The target was a HEAT repeat domain-containing protein from Verrucomicrobiota: MRISRQQKLWTAWGGCALLIAMLAIAYFSGHIQFMNPANALRSQAEPDRFDGLIYIANKGTEGRRWQYLVIQTLSNDPSPDIREMAVITLRELGKDAESMKCLRKCLATEKEAIVKEAIKDLLWQWQP

The starting design was a 63-residue minibinder: MSKEEKVAIVEELLEAAKILSETLNKLHPIAGGEAKKEIEEILAVLRQIYKNLFKLKGAIENE

The predicted pose of the binder on its target:
């Protein structure tokens, strides 16, 4: 009797805890995805740096908190593919004076045609 | 079709690419060696699809 009541209580608590855990997993799996784009952009692996830029671009204007990293990447990354993606990411962050300064500066020194054209296209879009 | 409707379609495609990437990244650590390589190859293609979808969005917005 007393053991039976405690077994019923433990079973009920166990069932509730499992259900809550399953709902939390489903909720976080479907709704919240986390990345540290600062760590991704420091990676020696180009795919990681690309994924960091995608994460920031997907944030849109909310990604402006990482603008300085995107600017550093455009200025310094050895890969033209990454530098082109950085221009695309600045576009997704929205028109901004610091981004425009960086784009004009980088246009003057950029060697890769694909990146130069991306910079020119964005500067043209952002002109009045 | 309006510019806003075209952009909305591209944003749906970006969301689909996001879901696929996230799902493949969850599968990658538990996959066997051969499956791991296939997943990595798919993710490389998805990165280029992402870049091209963002470029398409930009081109539509400049119309």
């Amino acid at each position: 009797m007393r053991i039976s009541r405690q077994q019923k209580l433990w079973t009920a608590w166990g069932g509730c805890a499992l259900l809550i855990a399953m709902l939390a997993i489903a909720y976080f799996s479907g709704h919240i995805q986390f990345m540290n784009p600062a760590n991704a952009l420091r990676s020696q692996a180009e795919p990681d740096r690309f994924d960091g830029l995608i994460y920031i671009a997907n944030k849109g204007t909310e990604g402006r908190r990482w603008q300085y990293l995107v600017i550093q990447t455009l200025s310094n990354d050895p890969s033209p593919d990454i530098r082109e993606m950085a221009v695309i990411t600045l576009r997704e962050l929205g028109k901004d004076a610091e981004s425009m300064k960086c784009l004009r500066k980088c246009l003057a020194t950029e060697k890769e045609a694909i990146v130069k054209e991306a910079i020119k296209d964005l500067l043209w879009q952002w002109q009045p | 079709m309006s510019k806003e409707e075209k952009v909305a379609i591209v944003e749906e495609l970006l969301e689909a690419a996001k879901i696929l990437s996230e799902t493949l990244n969850k599968l990658h650590p538990i996959a066997g060696g051969e499956a791991k390589k296939e997943i990595e190859e798919i993710l490389a293609v998805l990165r280029q699809i992402y870049k091209n979808l963002f470029k398409l969005k930009g081109a539509i917005e400049n119309e």

The site was largely helical, with the target's nonpolar Phe50, Ile54, Met85 and Ile88 lying among charged Asp51, Asp81, Glu84, Arg91 and Glu92. The binder faced it mainly through helix 2. All structures and effects on binding described here were computed, not measured. Each mutant was built from the incumbent, the best design up to that point, and compared with it.

## Mutant 1

For Lys26 to Arg with Arg47 to Phe, predicted binding was far lower. On helix 2, Arg47 had packed against target Pro47 and Phe50 and formed a salt bridge with target Asp51. Phenylalanine added packing but could not pair with the acid, a likely cost. Binder Gln48 also lost its hydrogen bond to target Asp81, while binder Asn62 gained one to target Gln125. On helix 1, Arg26 only grazed target Gly30.

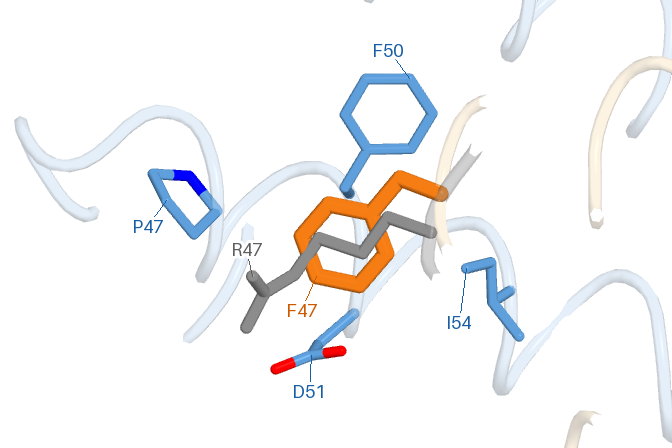
Arg47 to Phe, with the old side chain gray, the new one orange, and target Pro47, Phe50, Asp51 and Ile54 blue. Only one of the repeated predictions is pictured each time, with dashes for its possible hydrogen bonds; the text follows the consensus of the predictions, so the two can differ.

## Mutant 2

With Glu22 to Leu and Lys57 to Asn engineered in, the binder was modelled as a looser partner. Position 22, on helix 1, still rested against target Gln33. On helix 2, the short, neutral asparagine gave up Lys57's packing and salt bridge with target Glu92, which may explain the decline. The pose also shifted.

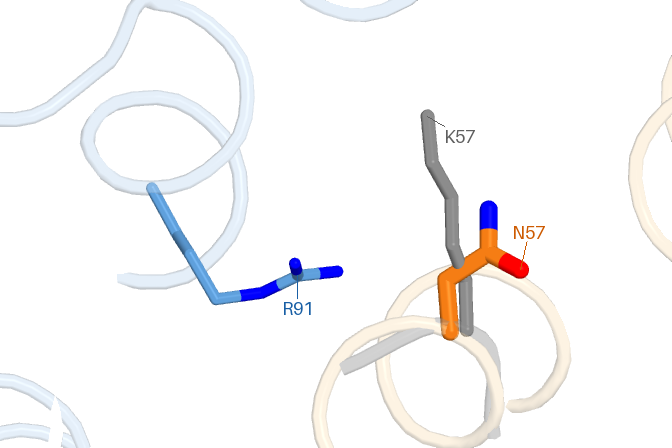
Lys57 to Asn near target Arg91, with the old binder laid onto the new pose.

## Mutant 3

Computed against the incumbent, Lys57 to Leu with Asn62 to Glu was negative for binding. Binder position 62 stayed against target Gln125, but Leu57 merely brushed target Arg91 and Glu92. Again, an uncharged replacement had removed the salt bridge, suggesting that the charge mattered.

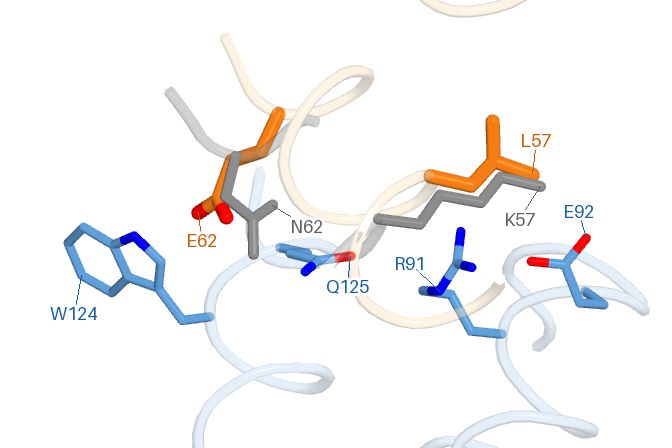
Asn62 to Glu and Lys57 to Leu beside target Arg91, Glu92, Trp124 and Gln125.

## Mutant 4

The read on Tyr50 to Ile with Lys57 to Arg was probably no real difference in predicted affinity, so the starting design stayed. On helix 2, isoleucine met target Ile54 as tyrosine had. Arginine preserved the bridge to target Glu92, implying that either positive side chain could serve.

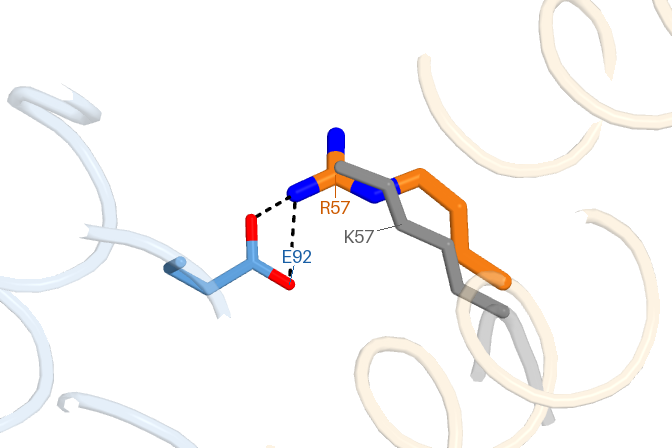
Lys57 to Arg beside target Glu92.

## Mutant 5

The mutant carrying Phe54 to Ile, Gly58 to Glu and Asn62 to His was predicted to be far looser than the incumbent. On helix 2, Phe54 had nestled among target Ala57, Met85, Ile88 and Glu92, a patch that the smaller isoleucine may have filled poorly. The mutant could not be placed reliably, however, so its contacts were unknown.

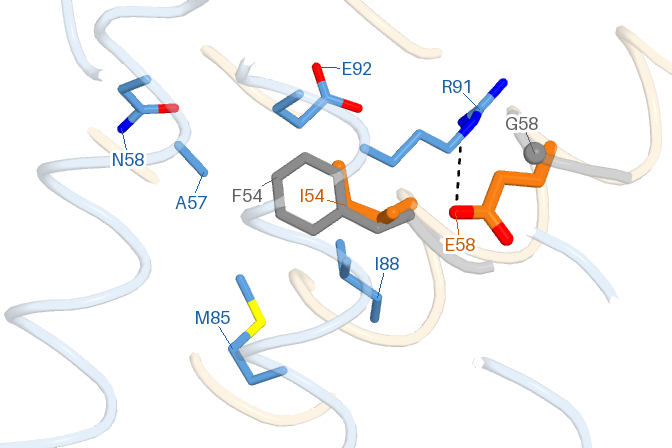
Phe54 to Ile and Gly58 to Glu, with target Ala57, Met85, Ile88, Arg91 and Glu92.

## Mutant 6

For Phe54 to Val with Glu61 to Asp, computed binding was much lower. Valine removed the aromatic ring, while aspartate shortened the helix 2 side chain that had paired with target Arg91. No dependable pose emerged to show which mattered more.

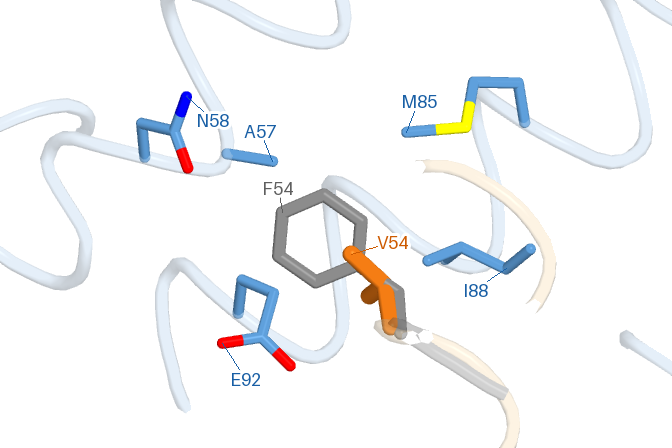
Phe54 to Val laid onto the earlier pose, with target Ala57, Met85, Ile88 and Glu92.

## Mutant 7

Engineering in Glu22 to Tyr and Phe54 to Glu gave a far looser predicted partner, with no trustworthy placement. In the old pose, glutamate would have put a negative charge against nonpolar side chains and near target Glu92, plausibly a poor exchange for the ring.

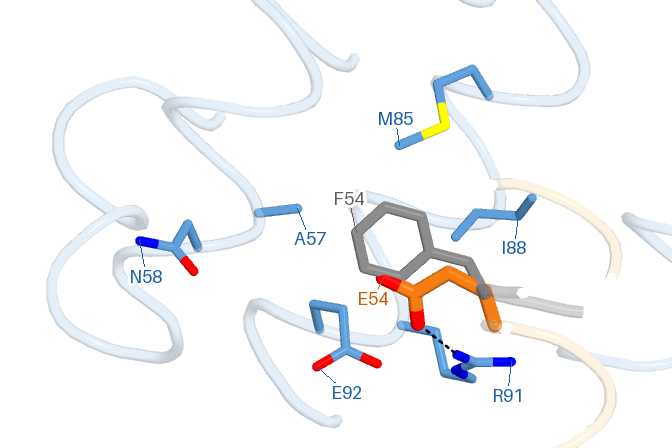
Phe54 to Glu among target Ala57, Met85, Ile88, Arg91 and Glu92.

## Mutant 8

Ser2 to Asn, Asn25 to Tyr and Pro29 to Ala together computed as positive for binding, and this mutant became the incumbent. On helix 1, Asn25 had made no lasting contact, whereas the longer tyrosine lay against target Asp51 and hydrogen-bonded to it. Binder positions 2, in a loop, and 29 had no steady contact before or after. Tyrosine offered the most visible explanation, although replacing proline may also have steadied helix 1.

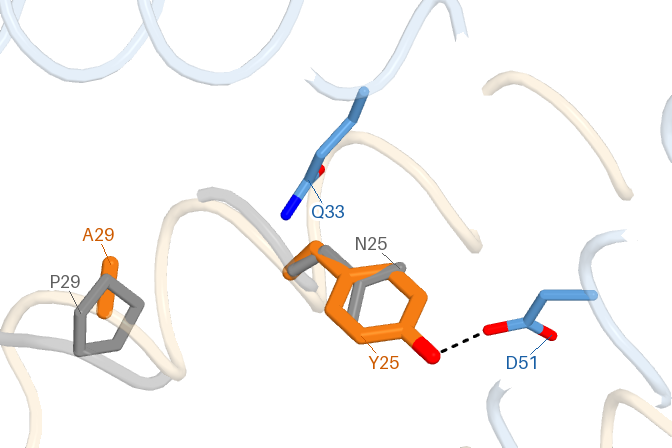
Asn25 to Tyr and Pro29 to Ala near target Gln33 and Asp51, with the old binder laid onto the new pose.

## Mutant 9

The prediction for Arg47 to Met, Lys51 to Leu and Lys57 to Arg was a large loss in affinity. On helix 2, Lys51 had laid its hydrocarbon stem along target Phe50, Met85 and Ile88 while its charged tip paired with target Asp81 and Glu84. Leucine could imitate only the stem, and methionine could not replace Arg47's bridge to target Asp51. Lost charge pairing was a plausible cause, though the pose was too uncertain to confirm it.

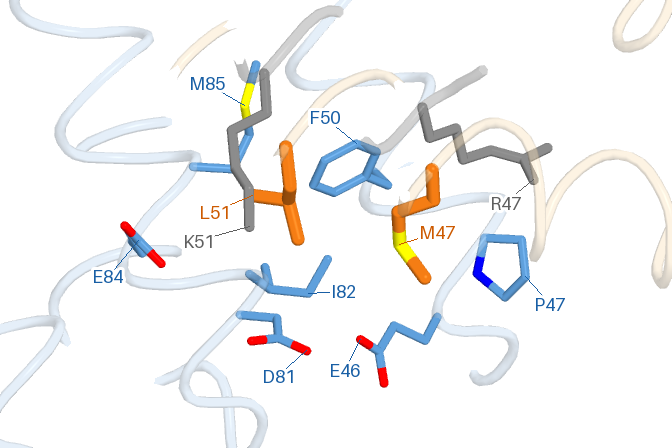
Lys51 to Leu and Arg47 to Met, with target Pro47, Phe50, Asp81, Glu84 and Met85.

## Mutant 10

Glu22 to Lys, Ile30 to Leu and Arg47 to Trp yielded a binder expected to be far looser than the incumbent. On helix 1, Glu22 by then had no steady contact and Ile30 only skimmed target Met22. Suspicion therefore fell on swapping Arg47's salt bridge for a bulky neutral ring, but there was no reliable pose to inspect.

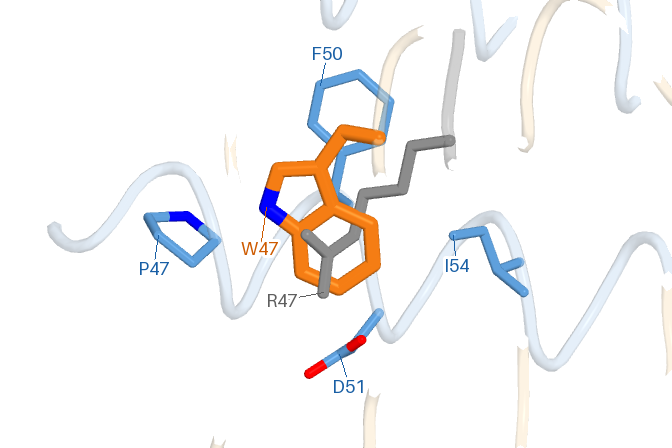
Arg47 to Trp beside target Pro47, Phe50, Asp51 and Ile54.

## Mutant 11

For Tyr25 to Phe, Arg47 to Asn and Asn62 to Asp, modelled binding was far lower. Target Asp51 lost its hydrogen bond, since phenylalanine lacks tyrosine's hydroxyl, and its salt bridge, since asparagine lacks arginine's charge. Binder Gln48 also let go of target Asp81. Packing by binder Asn47 on target Phe50 and Ile54, and by binder Asp62 on target Gln125, apparently could not compensate.

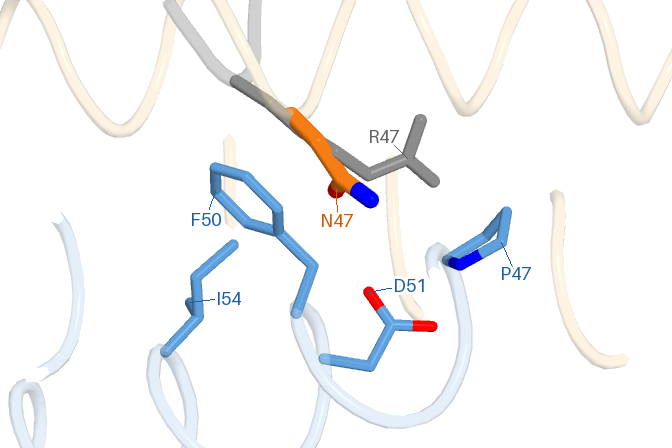
Arg47 to Asn with target Pro47, Phe50, Asp51 and Ile54.

## Mutant 12

With Ile30 to Leu, Gln48 to Ile and Lys57 to Glu built in, the target was predicted to find the binder a much looser partner. Isoleucine could not keep Gln48's hydrogen bond to target Asp81. Binder Glu57 found a salt bridge with target Arg91 but sat near target Glu92, probably turning attraction into repulsion. New packing of binder Glu22 on target His31 and binder Tyr50 on target Asn58 did not rescue it.

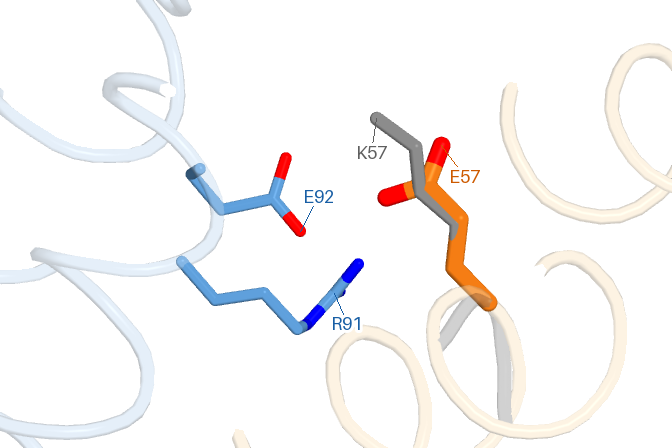
Lys57 to Glu near target Arg91 and Glu92, with the old binder laid onto the new pose.

## Mutant 13

Computed against the incumbent, Ile30 to Leu, Arg47 to Lys and Phe54 to Ser were strongly negative for binding. Lysine retained the positive charge, so small, polar serine in place of the ring seemed the likelier cause. Without a credible pose, contacts could not settle the matter.

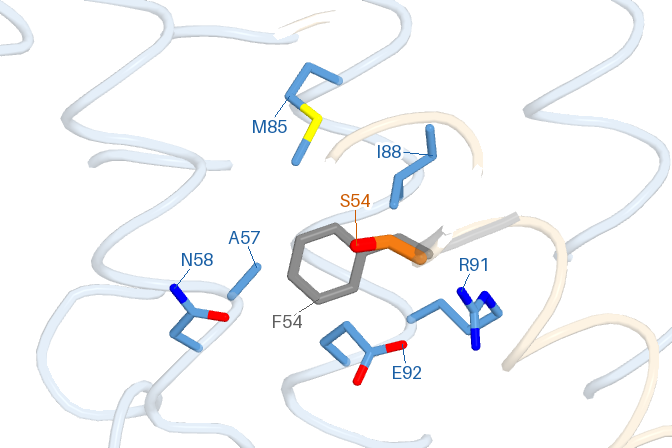
Phe54 to Ser laid onto the earlier pose, with target Ala57, Met85, Ile88 and Glu92.

## Mutant 14

Ser21 to Thr, Tyr50 to Thr and Gly58 to Ala read as a gain in predicted affinity, and all were carried forward. Binder Ala58 settled against target Arg91, which glycine had scarcely reached; alanine also favors a helix more than glycine does. Binder Thr50 lost tyrosine's hydrogen bond to target Asn58 but stayed on target Ile54, where binder Arg47 now joined it. Binder Lys57 lost its packing on target Glu92, and position 21 on helix 1 remained out of steady contact. Alanine may have helped, but its effect was not isolated.

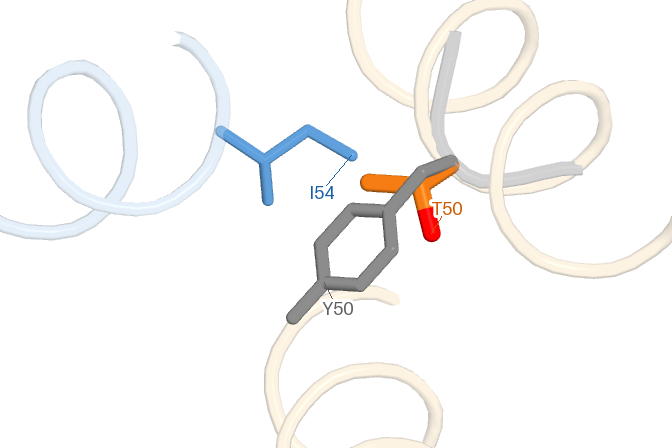
Tyr50 to Thr beside target Ile54, with the old binder laid onto the new pose.

## Mutant 15

The mutant with Ile19 to Leu, Ile42 to Val and Glu61 to Asp was modelled on par with the incumbent and was not kept. Binder positions 19 and 42 had little or no target contact, binder Asp61 preserved the bridge to target Arg91, and binder Phe54 added packing on target Asn58. This tolerance of aspartate pointed to valine as the trouble in mutant 6.

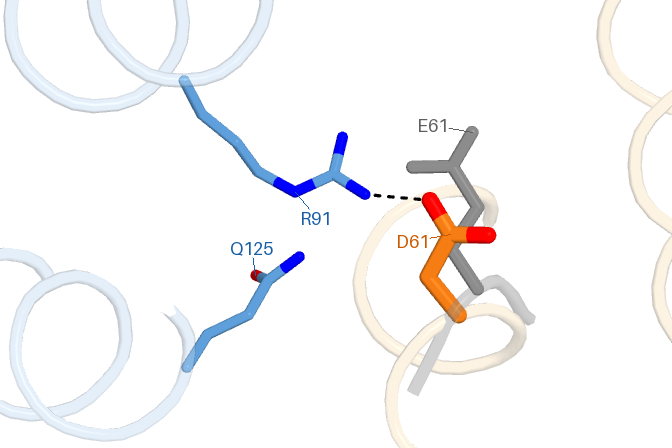
Glu61 to Asp with target Arg91 and Gln125.

## Mutant 16

For Glu11 to Leu with Lys26 to Ala, both on helix 1, predicted binding was higher, making this the incumbent. Position 11 stayed clear of the target, and the new alanine only grazed target Ala26 and Gly30. Elsewhere, binder Phe54 gained packing on target Asn58, while binder Lys57 approached the like charge of target Arg91. These contacts did not clearly explain the gain.

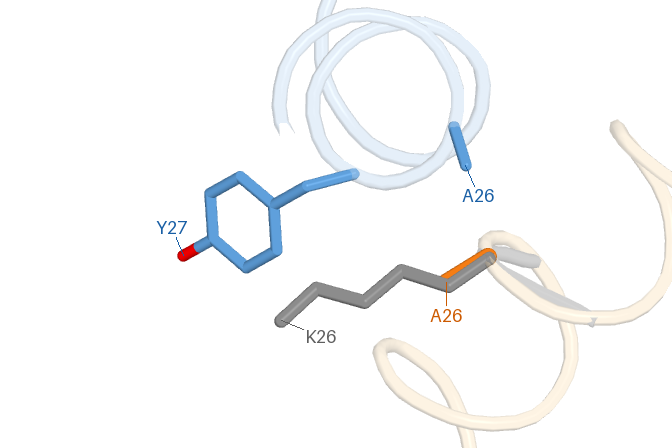
Lys26 to Ala near target Ala26 and Tyr27, with the old binder laid onto the new pose.

## Mutant 17

Introducing Tyr25 to Lys, Phe54 to Val and Ala58 to Gly made a far looser predicted partner, and the pose shifted. Lysine formed a salt bridge with target Asp51 but surrendered tyrosine's packing, which by then extended to target Gly30 and Phe34. Valine kept target Ile88 and Glu92 but lost target Ala57, Asn58 and Met85, and glycine hardly met target Arg91. The new charge pair seemingly could not repay so much lost packing.

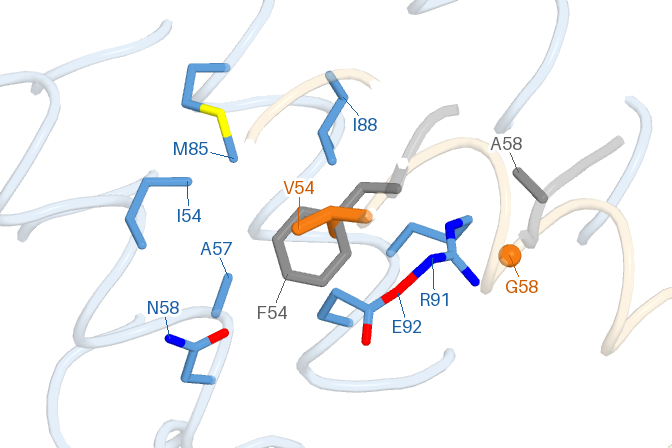
Phe54 to Val and Ala58 to Gly, with target Ala57, Asn58, Met85, Ile88, Arg91 and Glu92.

## Mutant 18

The computed outcome of Ala29 to Gly with Phe54 to Ser was strongly negative for binding. Serine reduced the ring's broad footprint to a faint touch on target Ile88. Glycine gave up the packing that binder Ala29 had acquired on target Ala26, and binder Arg47 slipped off target Ile54. The vacated patch around binder position 54 was probably the main cost.

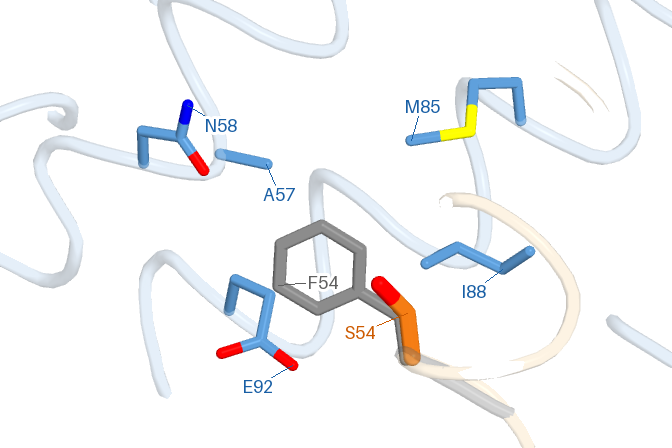
Phe54 to Ser among target Ala57, Asn58, Met85, Ile88 and Glu92.

## The final design

The best design was mutant 16, predicted to bind far better than the start: MNKEEKVAIVLELLEAAKILTETLYALHAIAGGEAKKEIEEILAVLRQITKNLFKLKAAIENE

It combined Ser2 to Asn, Glu11 to Leu, Ser21 to Thr, Asn25 to Tyr, Lys26 to Ala, Pro29 to Ala, Tyr50 to Thr and Gly58 to Ala.

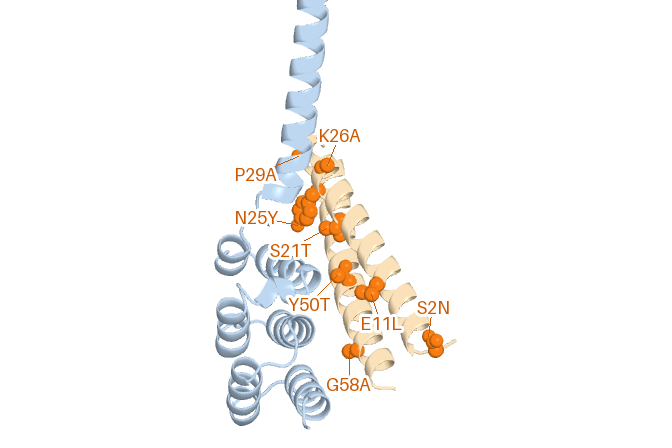
The final complex, with the target pale blue, the binder pale orange and side chains that differ from the start as orange spheres.

## What the target wanted

The predictions favored a helix 2 with Phe54 covering the patch around target Met85 and Ile88, flanked by complementary charges: binder Arg47 for target Asp51, binder Lys51 for target Asp81 and Glu84, lysine or arginine at 57 for target Glu92, and either acid at 61 for target Arg91. Binder Gln48 and the untested Lys55 added polar contacts. Smaller side chains were tolerated at binder position 50, and gains accompanied alanine at 58 and tyrosine at 25, whose ring and hydroxyl let helix 1 both pack and hydrogen-bond.

The predictions disfavored smaller or charged replacements for binder Phe54, and loss of positive charge at 47, 51 or 57. Because mutations always came in groups, that advice was best supported at positions 54, 47 and 57, where different mutants told the same story.